# Changing a nanobody against a GyrI-like protein

The target is a GyrI-like small molecule binding domain-containing protein from Bacillales.

Target sequence: MNINIKVYLHSKGTNFLQSGSFPVVNSEFKKDPNWTAAIAAYEWIQQIKINFAASEDFRIDLVVYNDDNDITELVRLIKPSS

Starting nanobody: EVQLVESGGGLVQAGGSLRLSCAASGRTDSLSPMGWFRQAPGKERTFVARIFWRGGVTYYADSVKGRFTISRDNAKNTVYLQMNSLKPEDTAIYYCAAKRLLSSSKDYDYWGQGTQVTVSS

Computed backbone of the complex, before any changes:
């Protein structure tokens, strides 16, 4: 199944929105929909950072899947270990 | 537990304006989004507008875009719906709704009792 993800990001003094449709494993999504969506969003944001050459001011402002599921704090918790 | 109480509904002529308020009480620190839905007689309840806790990001149904504005006062735990250029088609019971962060439910978790808005021609 597919989920729609919107990410509201900040980099290089600019706020911007990215939107995409992402396949997820049905059994994993049914078990923990918020976590499954957060992993997909996190991986996508890492790719955006590379493609956009993100700067030190990079910030995740809001992450939503399927219109009204705010998973921003969950995505922020996935940060890589230092 | 959260309680939502709407106010500000009433009778207004077409072209007029109303501002709805939704006061949230209880454990309100984890609500995102909050929003408004409406239900006309004999019809299903439909989405009107929502606002997210962070950054004041808002979304509107196409039928109200440009005429309605949703806003949030975090200090008062209150969400507003400014309704301008009202039309008879806007006549409905307006419900405030809120979703707890990381809720896995497809529906909003908390609903108000509704406030009637009637727009006469």
């Amino acid at each position: 199944m597919n989920i729609n993800i919107k990410v509201y990001l900040h980099s290089k003094g600019t706020n911007f929105l990215q939107s995409g449709s992402f396949p997820v494993v049905n059994s994993e999504f049914k078990k923990d929909p918020n976590w499954t969506a957060a992993i997909a969003a996190y991986e996508w944001i890492q790719q955006i950072k590379i493609n956009f050459a993100a700067s030190e001011d990079f910030r995740i402002d809001l992450v939503v899947y399927n219109d009204d599921n705010d998973i921003t704090e969950l995505v922020r918790l996935i940060k890589p270990s230092s | 537990e959260v309680q939502l109480v709407e106010s500000g509904g009433g009778l207004v002529q077409a072209g007029g304006s109303l501002r709805l308020s939704c006061a949230a009480s209880g454990r309100t620190d984890s609500l995102s989004p909050m929003g408004w839905f409406r239900q006309a007689p004999g019809k299903e309840r439909t989405f009107v507008a929502r606002i997210f806790w962070r950054g004041g990001v808002t979304y509107y149904a196409d039928s109200v875009k440009g005429r309605f504005t949703i806003s949030r006062d975090n200090a008062k735990n209150t969400v507003y719906l400014q309704m301008n250029s009202l039309k008879p088609e806007d006549t409905a019971i307006y419900y405030c709704a809120a979703k707890r962060l990381l809720s896995s439910s497809k529906d909003y978790d908390y609903w108000g009792q509704g406030t009637q808005v009637t727009v006469s021609s």

Numbering runs sequentially along each chain. Every structure, gain, loss and tie here is computed rather than measured.

The nanobody gathers around the target's acidic Asp68 and Asp70. In CDR1, Ser32 hydrogen-bonds to Asp70. In CDR2, Arg50 pairs with target Asp68 and Arg54 with Glu73, while Phe52 and Val57 rest against target Leu62. In CDR3, Lys99 forms a salt bridge with Asp68, and Leu102 lies against target Ile71 and Leu74.

Each trial changes the best design so far, called the template. Changes always refer to the binder.

## Trial 1: S32D

Q: Should I worry that S32D will wreck binding?

A: No, it is predicted to enhance it, and it enters the template. Position 32 trades its hydrogen bond to target Asp70 for a like charge beside it, normally a cost. However, binder Arg54 gains a salt bridge with Asp70 and contact with Leu62, which may more than compensate.

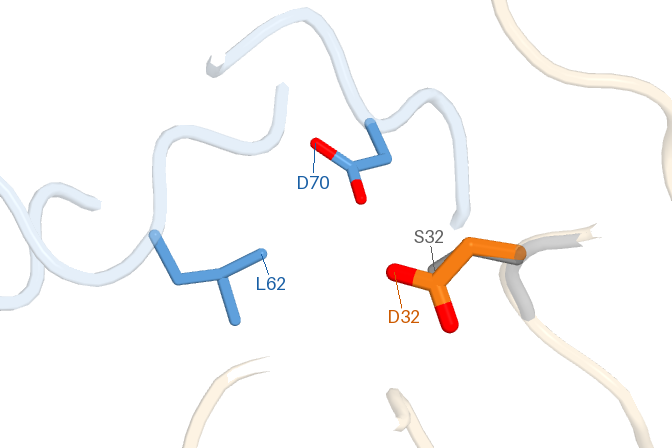
S32D near target Leu62 and Asp70, with the old side chain gray, the new one orange and target residues blue. Dashes in these pictures mark polar contacts in a single prediction; the discussion ignores those that don't recur across predictions.

## Trial 2: R54K

Q: Is the R54K variant predicted to be the better binder?

A: No, it is predicted comparable, so the template stands. Lysine keeps the salt bridge to target Asp70. It loses the one to Glu73 but no longer sits close to positive Arg76, and these effects may cancel.

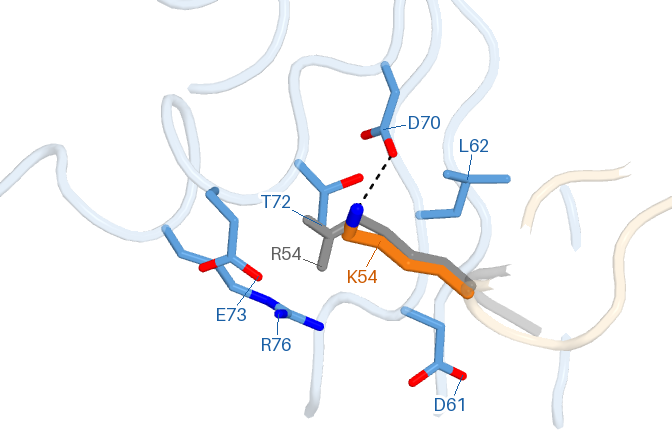
R54K with target Asp70, Glu73 and Arg76.

## Trial 3: P33R and V57M

Q: How do P33R and V57M look for binding?

A: Poor; predicted binding deteriorates sharply, and no reliable pose emerges. In the template, binder Pro33 touches target Asp68, and Val57 touches Tyr8 and Leu62. Either longer replacement could crowd the interface.

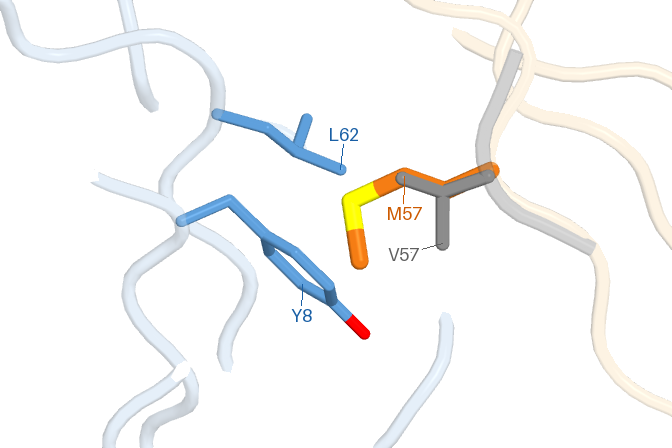
V57M laid onto the template's pose, near target Tyr8 and Leu62.

## Trial 4: S105P

Q: S105P would impair recognition of the target. True?

A: Not true; predicted recognition stays steady, and the change is set aside. CDR3's Ser105 has no lasting contact, whereas proline meets target Pro33 and Tyr65. Binder Lys99 loses its bonds to Asp68 and Asn69, perhaps offsetting that packing.

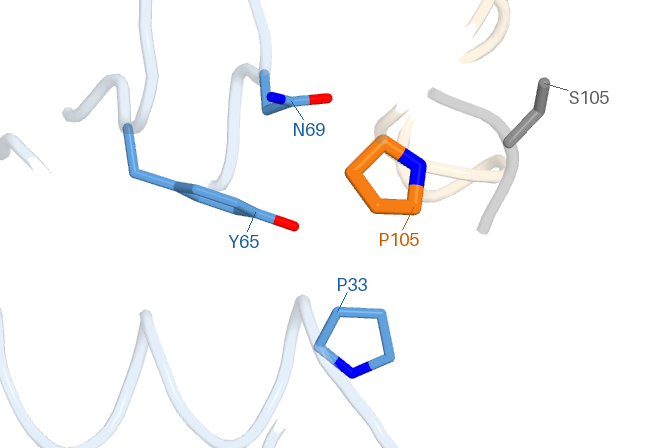
S105P in the new pose, near target Pro33, Tyr65 and Asn69.

## Trial 5: F52Y

Q: Is F52Y a gain, a loss or neutral for binding?

A: A large predicted loss, with no dependable pose. Binder Phe52 nestles among target Leu62, Val64, Asp68 and Asp70. Tyrosine adds only a hydroxyl, which suggests this spot lacks room or a suitable partner for one.

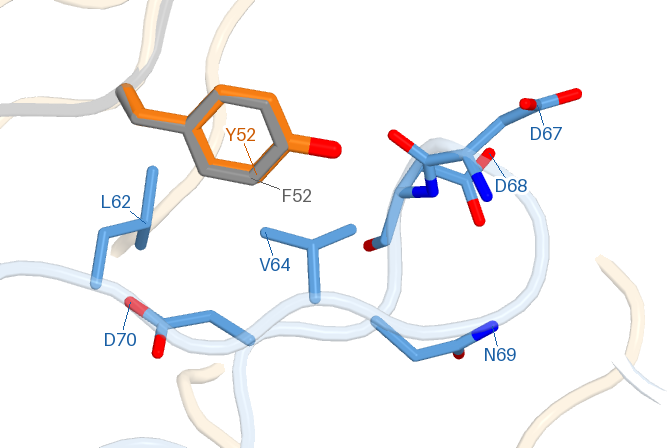
F52Y laid onto the template's pose, near target Leu62, Val64, Asp68 and Asp70.

## Trial 6: D32F

Q: I'm worried D32F might ruin binding. Should I be?

A: Yes, binding is predicted to worsen greatly, and the placement becomes uncertain. Phenylalanine removes the like charge beside target Asp70, but a bulky nonpolar ring probably fits badly where small, polar serine and aspartate both sit.

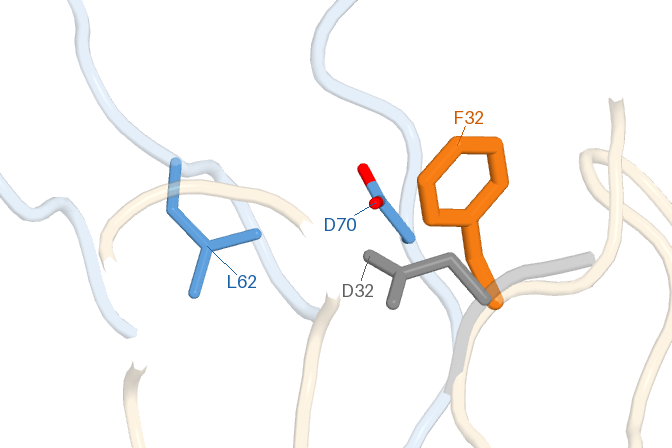
D32F with target Leu62 and Asp70.

## Trial 7: F52Y, R54F and V57S

Q: Do F52Y, R54F and V57S make a better predicted binder?

A: No, a far worse one, without a convincing pose. Phe54 cannot form salt bridges with target Asp70 and Glu73, and Ser57 offers less nonpolar surface to Tyr8 and Leu62. Yet F52Y alone is already damaging, so neither can be judged.

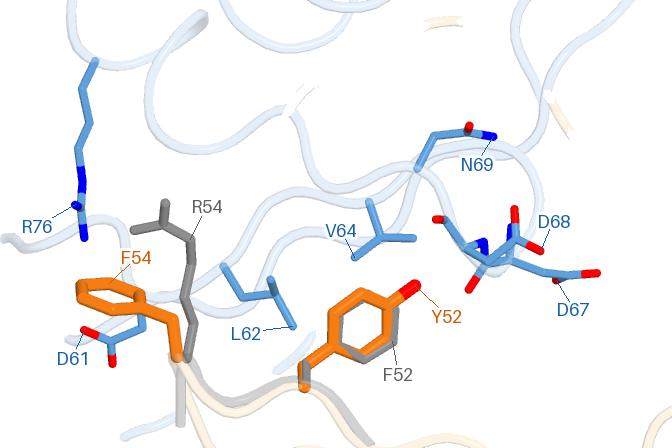
R54F and F52Y laid onto the template's pose, near target Leu62, Val64 and Arg76.

## Trial 8: F52L and Y59L

Q: What is the outlook for F52L with Y59L?

A: Poor; modelled binding falls steeply, and no pose is trustworthy. Leu52 may fill the space by target Leu62 and Val64 less well than a flat ring. Leu59, also in CDR2, cannot make tyrosine's hydrogen bond to target Tyr8. Their shares are unresolved.

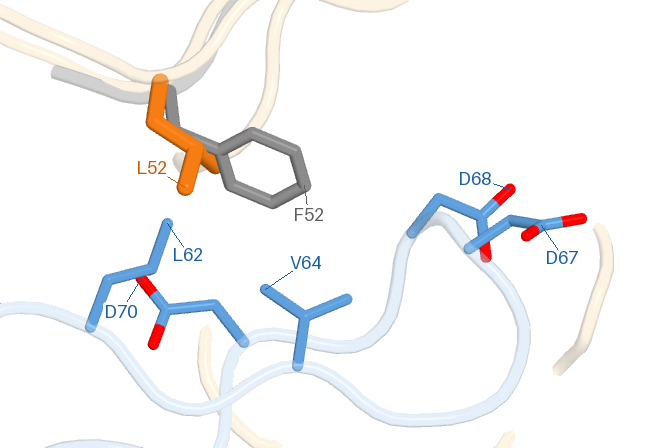
F52L laid onto the template's pose, near target Leu62, Val64 and Asp68.

## Trial 9: P33R and L101I

Q: P33R with L101I would impair recognition. True?

A: True, predicted recognition is badly impaired, leaving no credible pose. L101I reshapes a CDR3 contact with target Asp70. P33R recurs from trial 3, making it a suspect despite the negative Asp68 nearby, though it is never tested alone.

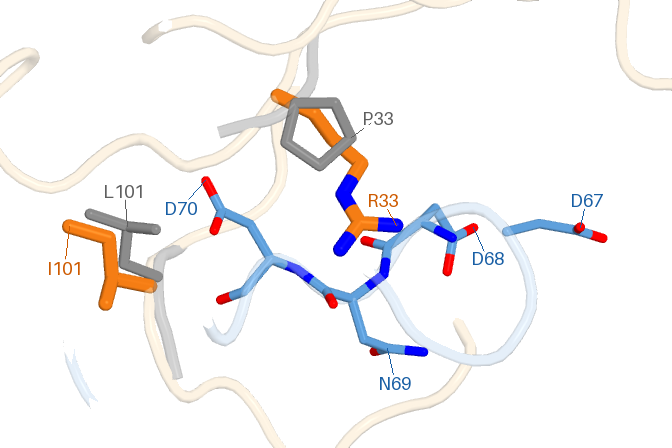
P33R and L101I laid onto the template's pose, near target Asp68 and Asp70.

## Trial 10: L101V and S105P

Q: Gain, loss or neutral for L101V with S105P?

A: A predicted gain, and both join the template. Pro105 rests on target Pro33, while the shorter Val101 only grazes Asp70. Since S105P alone is neutral, valine appears to help in this pairing, perhaps by drawing a nonpolar group away from a charge.

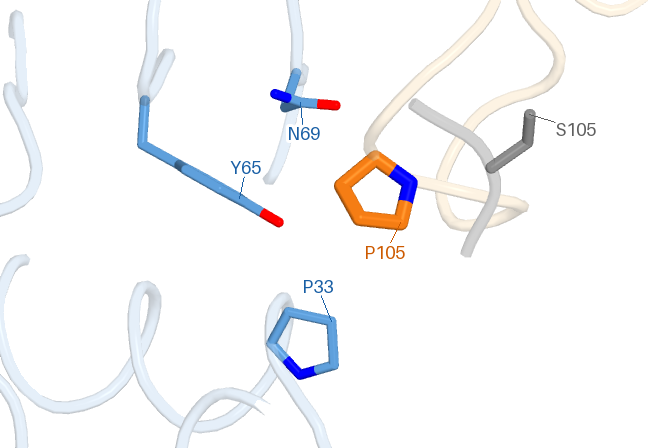
S105P in the new pose, near target Pro33, Tyr65 and Asn69.

## Trial 11: F52Y and R54S

Q: Should I fear for binding with F52Y and R54S?

A: Yes, it is predicted to worsen severely, with no settled pose. Ser54 gives up the charge that pairs with target Asp70 and Glu73, but the hydroxyl at position 52 could explain the loss by itself.

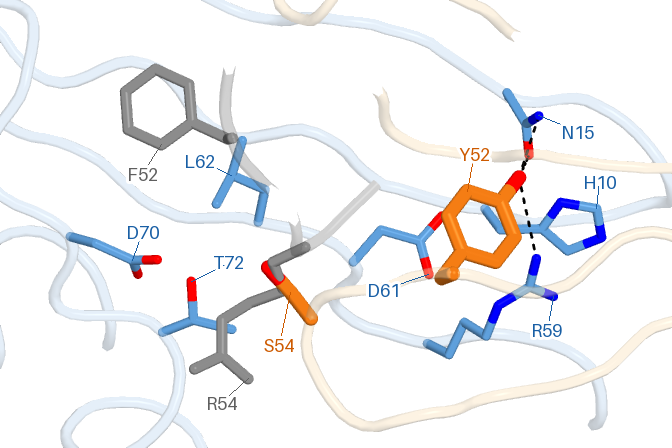
R54S and F52Y with target Asp61, Leu62, Asp70 and Thr72.

## Trial 12: R54H

Q: Is R54H predicted to bind better?

A: No, far worse. Histidine, shorter and mostly uncharged, makes hydrogen bonds to target Asp70 and Glu73 in place of salt bridges. Binder Lys99 also loses its bridge to Asp68, and Arg50 its contact with Asp67. This acidic patch seems to need a long, positive partner.

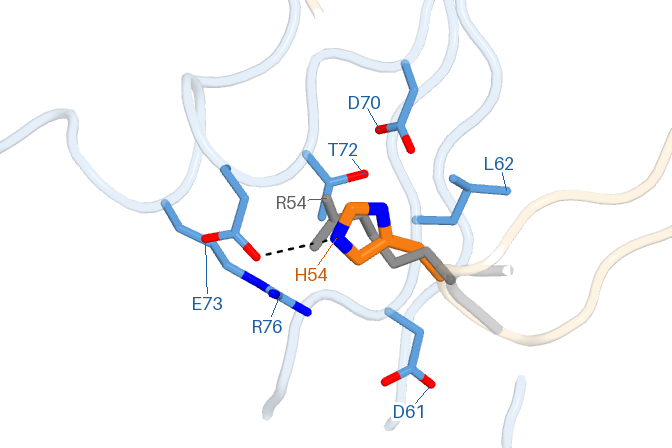
R54H with target Leu62, Asp70, Thr72 and Glu73.

## Trial 13: R54K

Q: How does R54K look on the current template?

A: Unremarkable, with predicted binding about unchanged and the template retained. Unlike histidine, lysine preserves the salt bridge to target Asp70, suggesting that this pairing matters more than the one with Glu73.

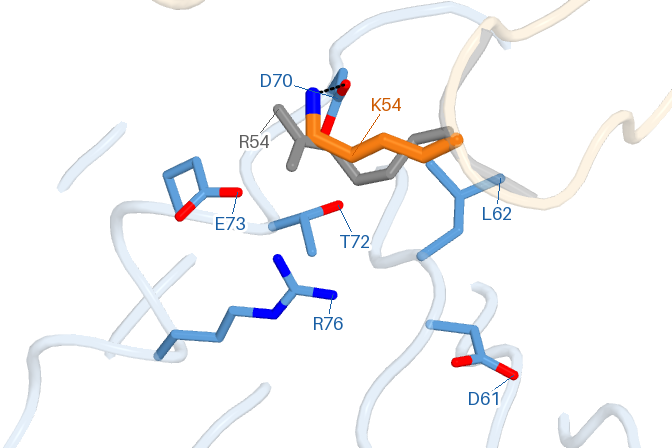
R54K beside target Leu62, Asp70 and Glu73.

## Trial 14: R54K, V101L and S103G

Q: R54K, V101L and S103G would impair recognition. True?

A: Not true; modelled recognition holds steady, and none is adopted. Lys54 keeps the bridge to target Asp70, and Leu101 regains contact there. In CDR3, Ser103 only brushes target Asn34, whereas Gly103 makes a backbone hydrogen bond to it. Pro105 adds another to Asn69, without a clear net benefit.

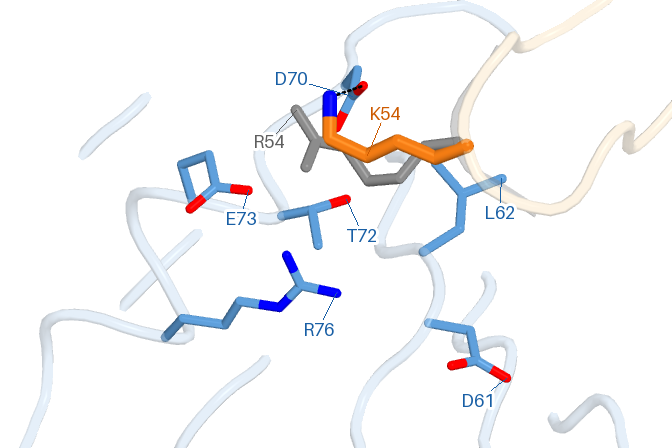
R54K among target Asp70, Thr72 and Glu73.

## Trial 15: P33Y, L102F and P105T

Q: Would you label P33Y, L102F and P105T a gain, a loss or neutral?

A: A heavy predicted loss, with no reliable placement. Larger rings replace binder Pro33 beside target Asp68 and Leu102 beside Ile71 and Leu74, while threonine replaces the proline against target Pro33. Crowding or altered loop shape could be responsible.

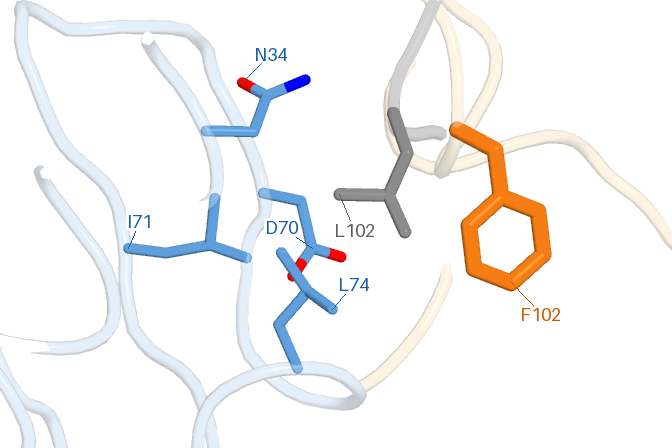
L102F laid onto the template's pose, near target Asn34, Ile71 and Leu74.

## Trial 16: R54K, Y59D and S103G

Q: Might R54K, Y59D and S103G wreck binding?

A: No, they are expected to enhance it, and all enter the template. Lys54 holds target Asp70, and the backbone bonds to Asn34 and Asn69 return. Asp59 gives up tyrosine's contacts with target Lys6 and Tyr8 and just skims Asp67, while Phe52 leaves Asp70. This variant differs from trial 14's at both 59 and 101, so no single change earns the credit.

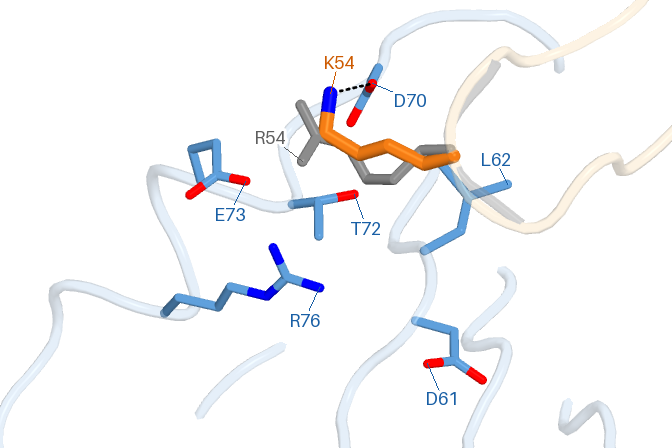
R54K with target Leu62, Asp70, Thr72 and Glu73.

## Trial 17: K54R, K99R and L102I

Q: Is the K54R, K99R and L102I variant the better predicted binder?

A: No, it is far worse, and its pose shifts. Arg54 leaves target Asp70 and brushes Leu77, Arg99 abandons Asp68 and Asn69 for Trp35, and Ile102 merely grazes Pro80. Earlier templates accommodate Arg54, so suspicion leans toward the two CDR3 changes.

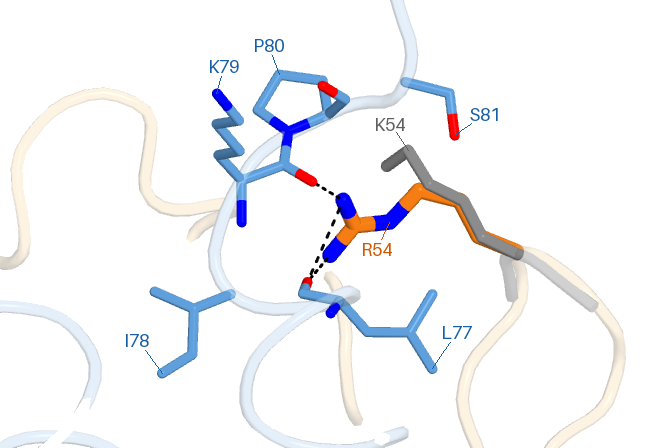
K54R in the new pose, near target Leu77, Ile78 and Pro80.

## Trial 18: G55T, D59A and P105I

Q: How do G55T, D59A and P105I look?

A: Poor; computed binding drops sharply, and the pose is uncertain. Binder Gly55 and Asp59 have little target contact, although threonine could strain CDR2. Isoleucine may disrupt Pro105's fit against target Pro33, Tyr65 and Asn69. The cause is not isolated.

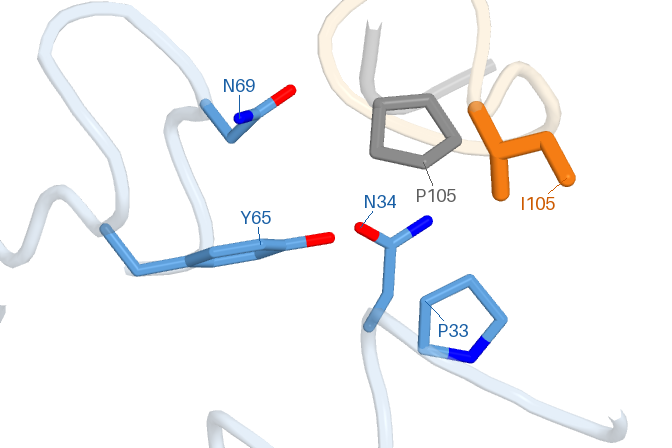
P105I laid onto the template's pose, near target Pro33, Tyr65 and Asn69.

## The resulting design

The best design comes from trial 16 and carries S32D, R54K, Y59D, L101V, S103G and S105P. It is predicted to bind far better than the start, with a confidently modelled interface.

Final sequence: EVQLVESGGGLVQAGGSLRLSCAASGRTDSLDPMGWFRQAPGKERTFVARIFWKGGVTDYADSVKGRFTISRDNAKNTVYLQMNSLKPEDTAIYYCAAKRVLGSPKDYDYWGQGTQVTVSS

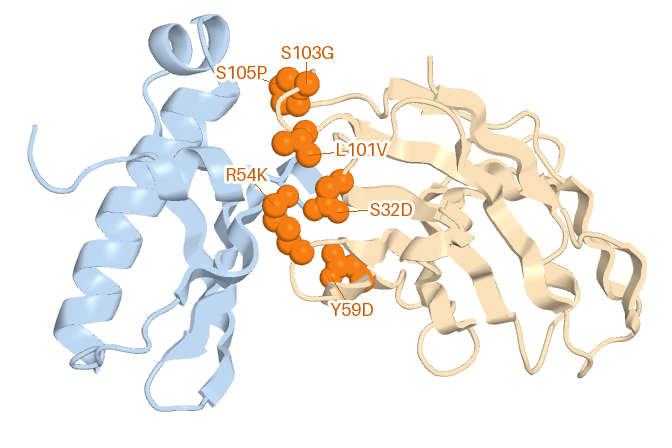
The final complex, with the target pale blue, the binder pale orange and changed side chains as orange spheres.

## What this target wants

The predictions favor long, positive side chains facing the target's acidic residues: lysine or arginine at binder position 54 for Asp70, and Lys99 for Asp68, with Arg50, Pro33 and Tyr108 alongside. Nonpolar packing comes from Phe52 on target Leu62 and Val64, Val57 on Tyr8 and Leu62, and Leu102 on Ile71 and Leu74.

At binder position 32, they favor small, polar aspartate. Val101, Gly103, Pro105 and Asp59 are favored in combination, with Gly103 and Pro105 making backbone bonds to target Asn34 and Asn69.

The clearest things to avoid are tyrosine at 52, phenylalanine at 32 and histidine at 54. Replacing binder Pro33 or Leu102 also looks risky, though that evidence comes only from combined changes.